Engineer: Which surface of the target does the binder cover?

Analyst: The target is a bacterial plasmid stabilization protein, and the starting antibody Fv covers mainly two strands and the loop joining them.

Engineer: The target sequence is MAWQLAVDPSAQKQLRRFPQKDIERIRLGLQSLANNPFIGDMQKMKGEESIWRRRVGSYRIKYELYISERTVYVYEIKRRGSNTY

The starting binder is VH: EVQLQESGPSLVKPSQTLSLTCSVTGDSVSRRLWSWIRKFPGNKLEYMGYIFPNGSTGYHPSLKSRISITRDTSKNQYYLQLNSVTTEDTATYYCASRNLAVWGAGTTVTVSS VL: DIVLTQSPATLSVTPGDSVSLSCRASQSVDKYLHWYQQKSHESPRLLIKYISERVSGIPSRFSGSGSGTDFTLSINSVETEDFGMYFCQQAYSPPVTFGGGTKLEIK

Predicted structure:
Amino acid sequence: MAWQLAVDPSAQKQLRRFPQKDIERIRLGLQSLANNPFIGDMQKMKGEESIWRRRVGSYRIKYELYISERTVYVYEIKRRGSNTY
Amino acid sequence: EVQLQESGPSLVKPSQTLSLTCSVTGDSVSRRLWSWIRKFPGNKLEYMGYIFPNGSTGYHPSLKSRISITRDTSKNQYYLQLNSVTTEDTATYYCASRNLAVWGAGTTVTVSS
Amino acid sequence: DIVLTQSPATLSVTPGDSVSLSCRASQSVDKYLHWYQQKSHESPRLLIKYISERVSGIPSRFSGSGSGTDFTLSINSVETEDFGMYFCQQAYSPPVTFGGGTKLEIK
Repeated sequence: MAWQLAVDPSAQKQLRRFPQKDIERIRLGLQSLANNPFIGDMQKMKGEESIWRRRVGSYRIKYELYISERTVYVYEIKRRGSNTY
Repeated sequence: EVQLQESGPSLVKPSQTLSLTCSVTGDSVSRRLWSWIRKFPGNKLEYMGYIFPNGSTGYHPSLKSRISITRDTSKNQYYLQLNSVTTEDTATYYCASRNLAVWGAGTTVTVSS
Repeated sequence: DIVLTQSPATLSVTPGDSVSLSCRASQSVDKYLHWYQQKSHESPRLLIKYISERVSGIPSRFSGSGSGTDFTLSINSVETEDFGMYFCQQAYSPPVTFGGGTKLEIK
């Protein structure tokens, strides 16, 4: 069963600023996440009960799983490299 | 400490619209999922719906045609609007935080002529 | 919708008694079963999340157990402040649903 995908306004703003080819790749990664959020390269954020991180190429997608609402909520999309965990 | 407080009328006439406000302190309505729940006479609880940080909403199927949840981030408030009420909408209404961890004090609304 | 059936509807006890409150789900809710307490003229208070995890500040006399479809809230040595309503709630499948409640009252 597919999950709803919701993207925070700040993450949408970040996404629009990346190169077009990267935007397309990230959108495919987001769709894969909504199809099954439990498959793929995912990492639970330390100290956060339901916050996860997934990598898509050189990008990291920070998201939360809302089980009751069957929704993946994307908080942040960030290019890997500087001062990240 | 997150705190929630409901406000609005205690009496609404049938066929009118019920409008309630939840005032949030200790957290931001734009960063969390926030919800409305009601408790009927006889202690039946109903999860009415929610609003996400991006403004998207979800509603209980039985209410979908007449419920609206909105917010005002500048006031740190979110709202319940329930149209075309009947006496069966008489209940205590609660706002609540993500995962229903923190509830407001509740406000009792009576629908009567 | 997942139906949660709580029993008994009312439980009359003397302070100091130990009691168990039952919640049965119409289908598996995995670990997404939570317990709330509501005293007279108060809002609901989350006691236990994920079947058995006590919320910070909840006395150790409260404990939760169970799996799948059958769940129990146990209160070891009931105190006078424990009287009130107890609800189970599932957060596994939309819509979120609650049990009908168990009233814990003084004998």

Analyst: Numbering runs sequentially along each chain. Binder residues are marked heavy or light, and unmarked ones are the target's. All structures and binding changes here are computed, not measured.

Engineer: Do heavy Y50L, heavy N54S and light Y32H reduce affinity?

Analyst: Yes, predicted affinity falls. In the template, our best design so far, these positions touch E69, P9 and Y73, and I67, respectively. The variant has no reliable pose, so the cause is unclear.

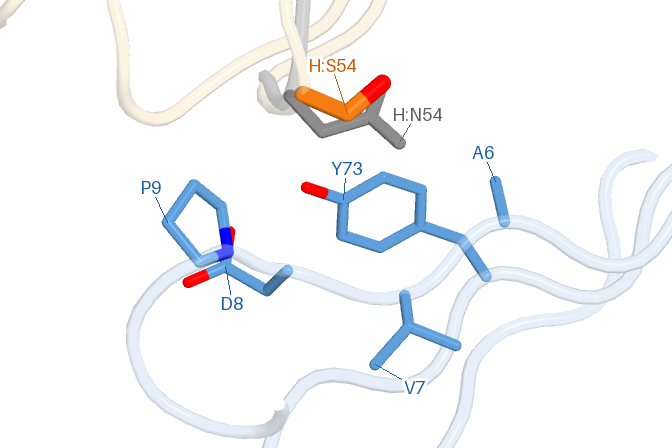
Heavy N54S near P9 and Y73, overlaid on the template's pose, with the old side chain gray, the new orange and target residues blue. The close-ups each come from a single predicted structure, whose polar contacts are dashed; the description keeps to bonds found in a majority of the models.

Engineer: What consequence do heavy P53W, heavy N54L and light K49N have?

Analyst: Predicted binding weakens. The tryptophan reaches beyond Y73 to A6 through P9, but the leucine loses the asparagine's contacts, and light N49 only grazes E49. The binder shifts, losing hydrogen bonds to E69 and S50.

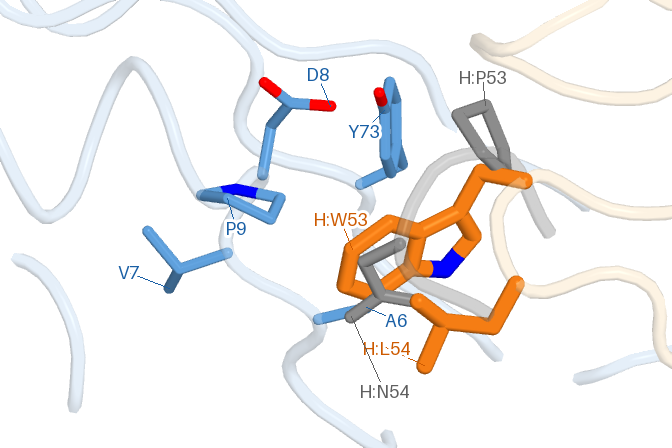
Heavy P53W and N54L beside A6, P9 and Y73.

Engineer: What would you anticipate from heavy L33F, heavy F52I and light Y92W?

Analyst: A predicted decline. Heavy L33 and F52 both rest against Y66 and E69, while light Y92 is peripheral. Reshaping both heavy residues may spoil the fit, but there is no dependable pose to show it.

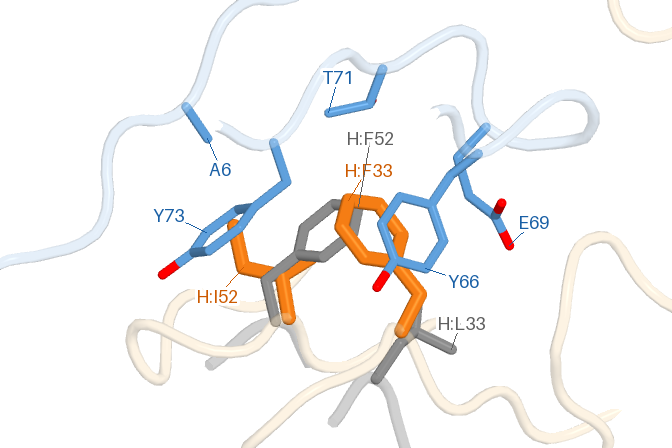
Heavy L33F and F52I near Y66, E69 and Y73.

Engineer: Does heavy N54L alone weaken or strengthen the grip?

Analyst: It weakens it greatly in the prediction, leaving no settled pose. Heavy N54 lies against P9 and Y73, with a backbone hydrogen bond to Y73. Leucine is similar in size, so the missing polarity may be what matters.

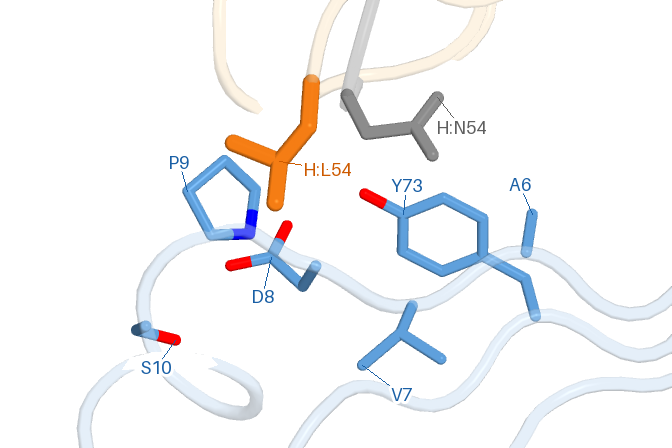
Heavy N54L near P9 and Y73, overlaid on the template's pose.

Engineer: Do heavy N54M and light A91Q lower affinity?

Analyst: Yes, predicted affinity drops sharply, with no trustworthy pose. Methionine puts another nonpolar side chain by P9, though glutamine could also crowd the spot where the light A91 backbone bonds to S68.

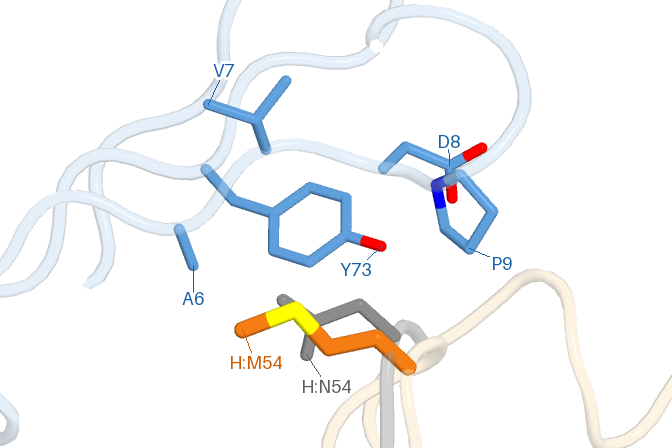
Heavy N54M near P9 and Y73.

Engineer: What do heavy L33F, heavy S56Y and light A91S do to binding?

Analyst: Predicted binding is essentially unchanged, and the template stays. Heavy F33 covers Y66 and E69 as leucine does, and the small light S91 keeps a backbone bond to S68. Heavy Y56 makes fuller contact with A6, without net benefit.

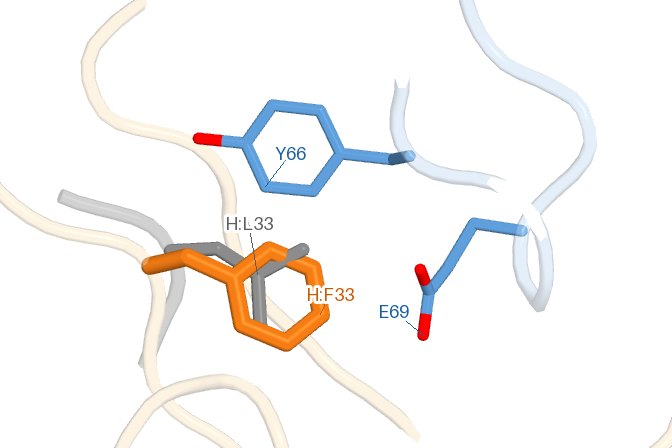
Heavy L33F beside Y66 and E69.

Engineer: What would you expect from heavy F52Y with heavy N54Q?

Analyst: Essentially no predicted change. The new hydroxyl bonds to Q4 and T71, and the glutamine, still polar, holds P9 and Y73. The binder shifts, with heavy N99 meeting I67 as light Y32 leaves it, so gains and losses may cancel.

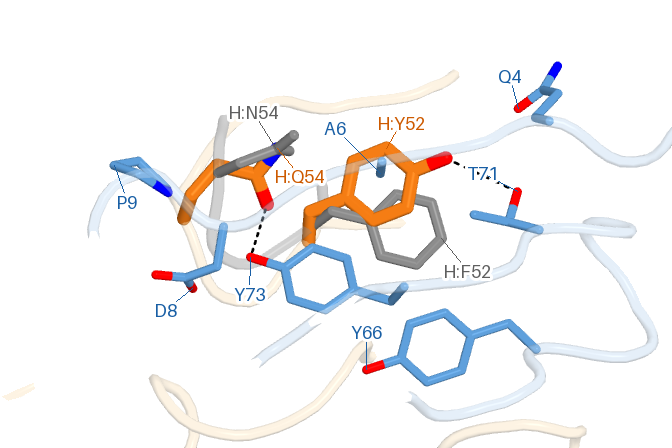
Heavy F52Y and N54Q with Q4, P9, T71 and Y73.

Engineer: Does light Y50F loosen or tighten the grip?

Analyst: It tightens the modelled grip, and this becomes the template. The tyrosine only brushes E49, whereas the phenylalanine settles against W3, F38 and I67 as the binder shifts. Removing the hydroxyl probably suits that hydrophobic patch. Light E53 also moves clear of the like-charged E49, and heavy N99 bonds to the I67 backbone.

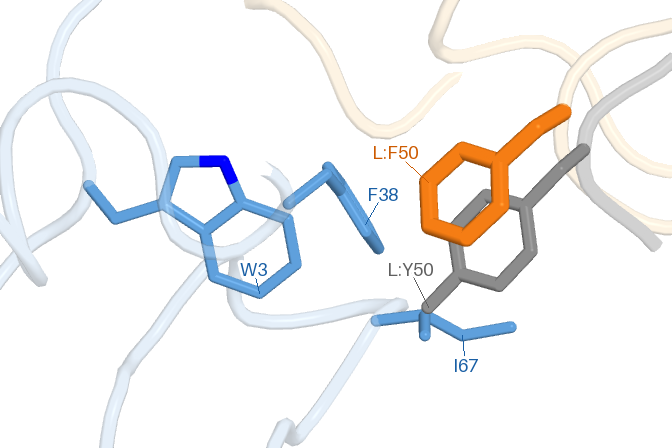
Light Y50F with W3, F38 and I67, the old binder overlaid on the new pose.

Engineer: Do light Y32G, S56Y and A91Y reduce affinity?

Analyst: Yes, predicted affinity falls steeply, and the pose is unresolved. Glycine removes a ring that now touches W3 and R70, while tyrosine at light 91 may crowd S68. Light S56 is only marginally involved, near E49.

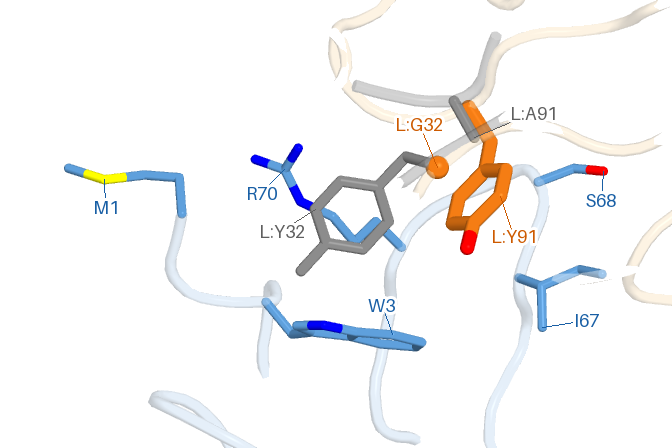
Light A91Y and Y32G near W3, S68 and R70, overlaid on the template's pose.

Engineer: What effect does light Y32F have?

Analyst: Predicted binding holds steady, so the template stays. The ring gives up its hydrogen bond to W3 and its R70 contact, and lies against W3, F38 and I67. Light F50 loses F38, so the rings seem merely to trade contacts.

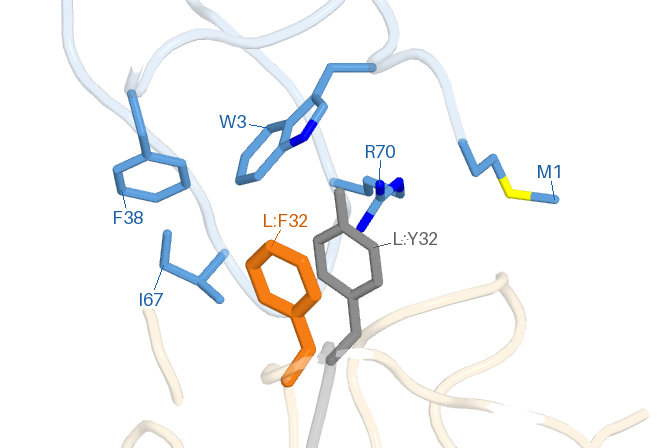
Light Y32F among W3, F38, I67 and R70.

Engineer: What outcome would you anticipate from heavy N54D with light Y32T?

Analyst: A predicted improvement, and both carry forward. The aspartate keeps the P9 contact and the backbone bond to Y73. The threonine leaves W3 and hydrogen-bonds to R70, while light Y92 bonds to the M1 backbone. Heavy R32 takes over the E64 salt bridge from heavy R98. Neither mutation can be credited alone.

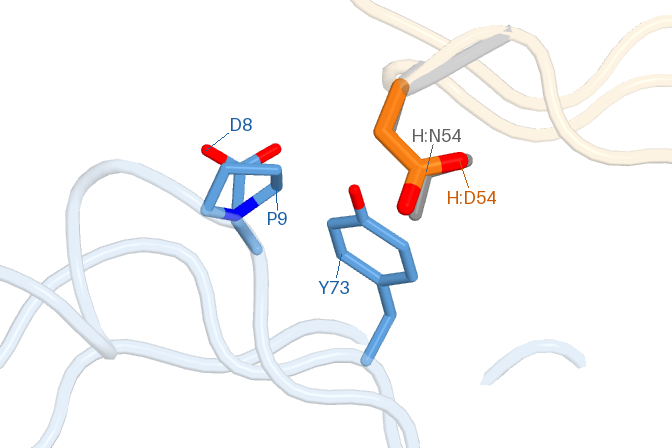
Heavy N54D near D8, P9 and Y73.

Engineer: Do heavy L33Y, light Q89T and light A91Y weaken or strengthen the hold?

Analyst: They weaken the predicted hold greatly, leaving no credible pose. Light Q89 hydrogen-bonds to S68, which the shorter threonine may not reach. The tyrosines add bulk where heavy L33 meets Y66 and E69 and light A91 meets S68.

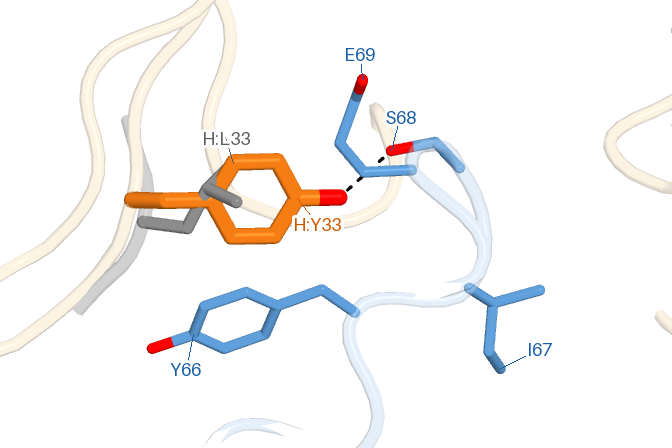
Heavy L33Y near Y66 and E69.

Engineer: Do heavy P53W, light Q89Y and light A91V cost affinity?

Analyst: Yes, a great deal in the prediction. The tryptophan trades proline's contacts with Y66 and Y75 for A6 and P9. Light V91 keeps a backbone bond with S68, but light Y89 loses the glutamine's bond. The binder shifts and gives up polar links to E48, E69 and Y75.

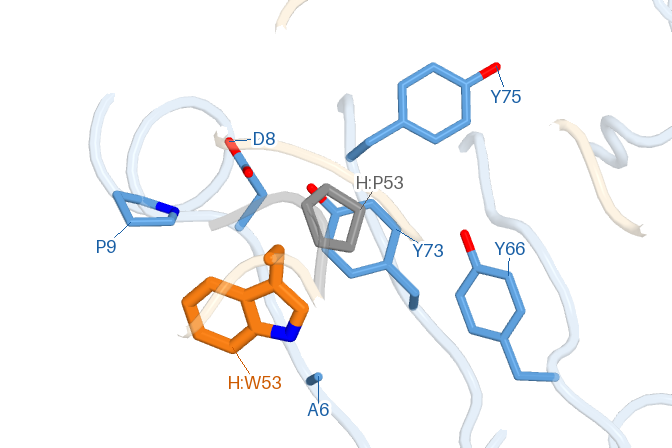
Heavy P53W among A6, P9, Y66, Y73 and Y75.

Engineer: What follows from light F50Y with light A91G?

Analyst: Predicted binding becomes much weaker, with no clear pose. The hydroxyl returns to the ring lying against F38 and I67, plausibly a poor match, and glycine removes the methyl group beside S68.

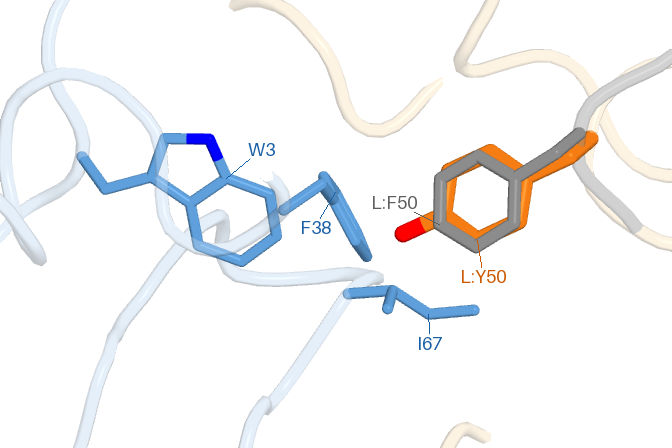
Light F50Y near W3, F38 and I67.

Engineer: What would you expect from heavy F52L with light F50Y?

Analyst: A predicted decline. The leucine keeps Y66 and Y73 but loses T71. The tyrosine keeps I67 but loses F38, again suggesting that this patch prefers phenylalanine. Light T32 also loses its bond to R70.

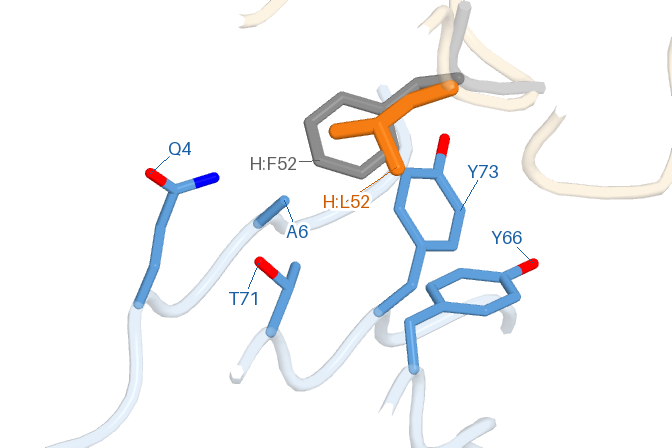
Heavy F52L near Y66, T71 and Y73.

Engineer: Do heavy Y50K, heavy N99L and light A91Y loosen or tighten the grip?

Analyst: They loosen the modelled grip severely, and no pose is convincing. Leucine cannot reproduce the hydrogen bonds from heavy N99 to the backbone of L65 and I67. Lysine replaces a ring resting on E69, and tyrosine may again crowd S68. Any of these could contribute.

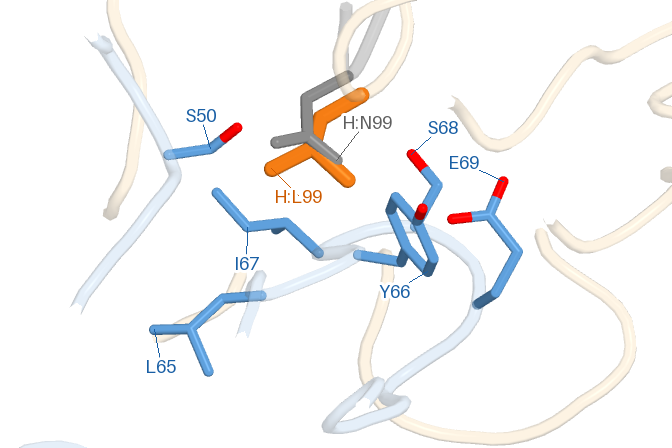
Heavy N99L near L65 and I67, overlaid on the template's pose.

Engineer: Do heavy F52L, light A91G and light V96S reduce affinity?

Analyst: No, predicted affinity rises, and all three enter the template. The leucine again holds Y66 and Y73, and heavy D54 regains contact with Y73. Glycine only skims S68, while serine keeps valine's contact with it. Smaller side chains may seat this loop more comfortably, but the contacts do not clearly explain the gain. Heavy F52L and light A91G each fare badly alongside light F50Y, so context seems to matter.

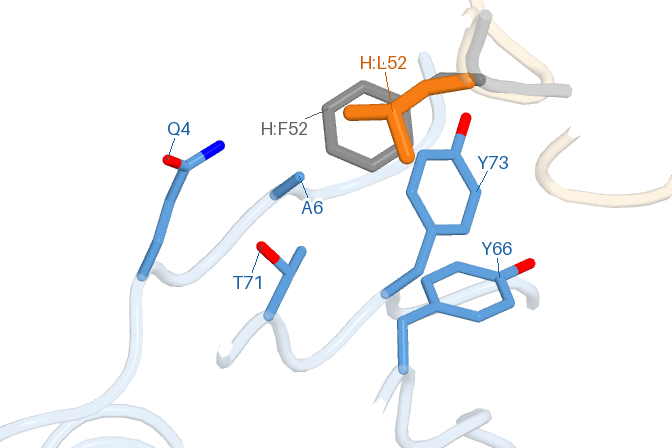
Heavy F52L beside Y66, T71 and Y73.

Engineer: What consequence do heavy R31I and L33H have?

Analyst: Predicted binding weakens. Heavy position 31 loses its backbone bond to Y75. The histidine still covers Y66 and E69 and adds a hydrogen bond to E69, but loses the backbone bond to Y66. The new polar contact apparently does not make up for the losses.

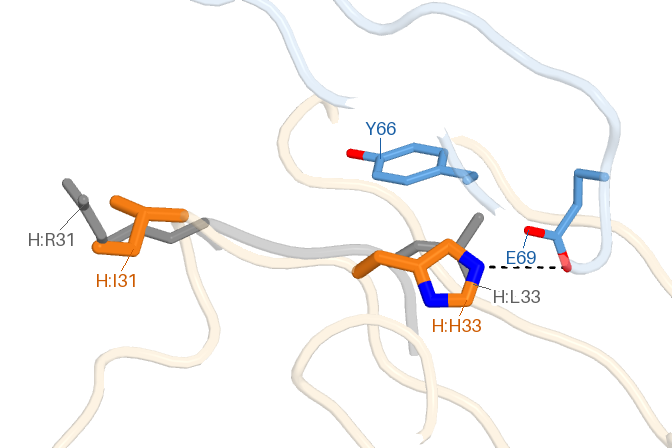
Heavy L33H and R31I, with Y66 and E69.

Engineer: Which design is best overall?

Analyst: The one with heavy F52L and N54D and light Y32T, Y50F, A91G and V96S. It is predicted to bind far better than the start, with a confidently modelled interface.

Its sequence is VH: EVQLQESGPSLVKPSQTLSLTCSVTGDSVSRRLWSWIRKFPGNKLEYMGYILPDGSTGYHPSLKSRISITRDTSKNQYYLQLNSVTTEDTATYYCASRNLAVWGAGTTVTVSS VL: DIVLTQSPATLSVTPGDSVSLSCRASQSVDKTLHWYQQKSHESPRLLIKFISERVSGIPSRFSGSGSGTDFTLSINSVETEDFGMYFCQQGYSPPSTFGGGTKLEIK

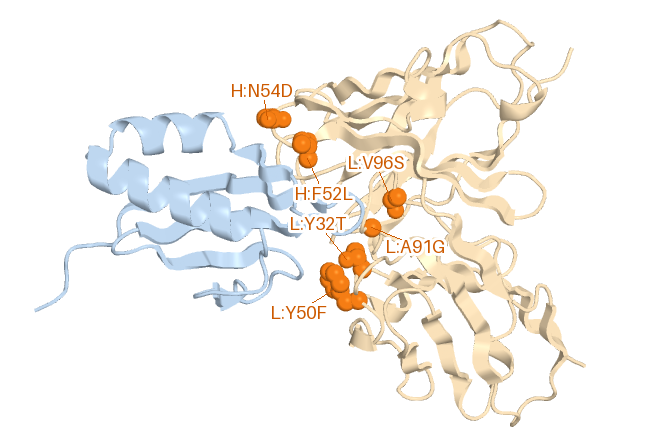
The final complex, with the target pale blue, the binder pale orange and the side chains that differ from the start as orange spheres.

Engineer: What does this target want from a binder?

Analyst: The predictions favor nonpolar contact with its exposed hydrophobic residues: phenylalanine at light 50 against F38 and I67, and leucines at heavy 33 and 52 with proline at heavy 53 along Y66, Y73 and Y75. Beside P9 they favor a polar residue at heavy 54, aspartate in the best design.

Polar partners surround that core. Heavy R32 pairs with E48 and E64, and light K49 with E49. Hydrogen bonds join heavy N99 to the L65 and I67 backbone, heavy Y47 to E69, light Q89 to S68 and light T32 to R70. Small residues at light 91 and 96 appear to suit the space around S68.

The predictions disfavor leucine or methionine at heavy 54 and a hydroxyl on the light 50 ring. They also lean against tryptophan at heavy 53 and bulk at light 91, though that evidence comes only from combined mutations.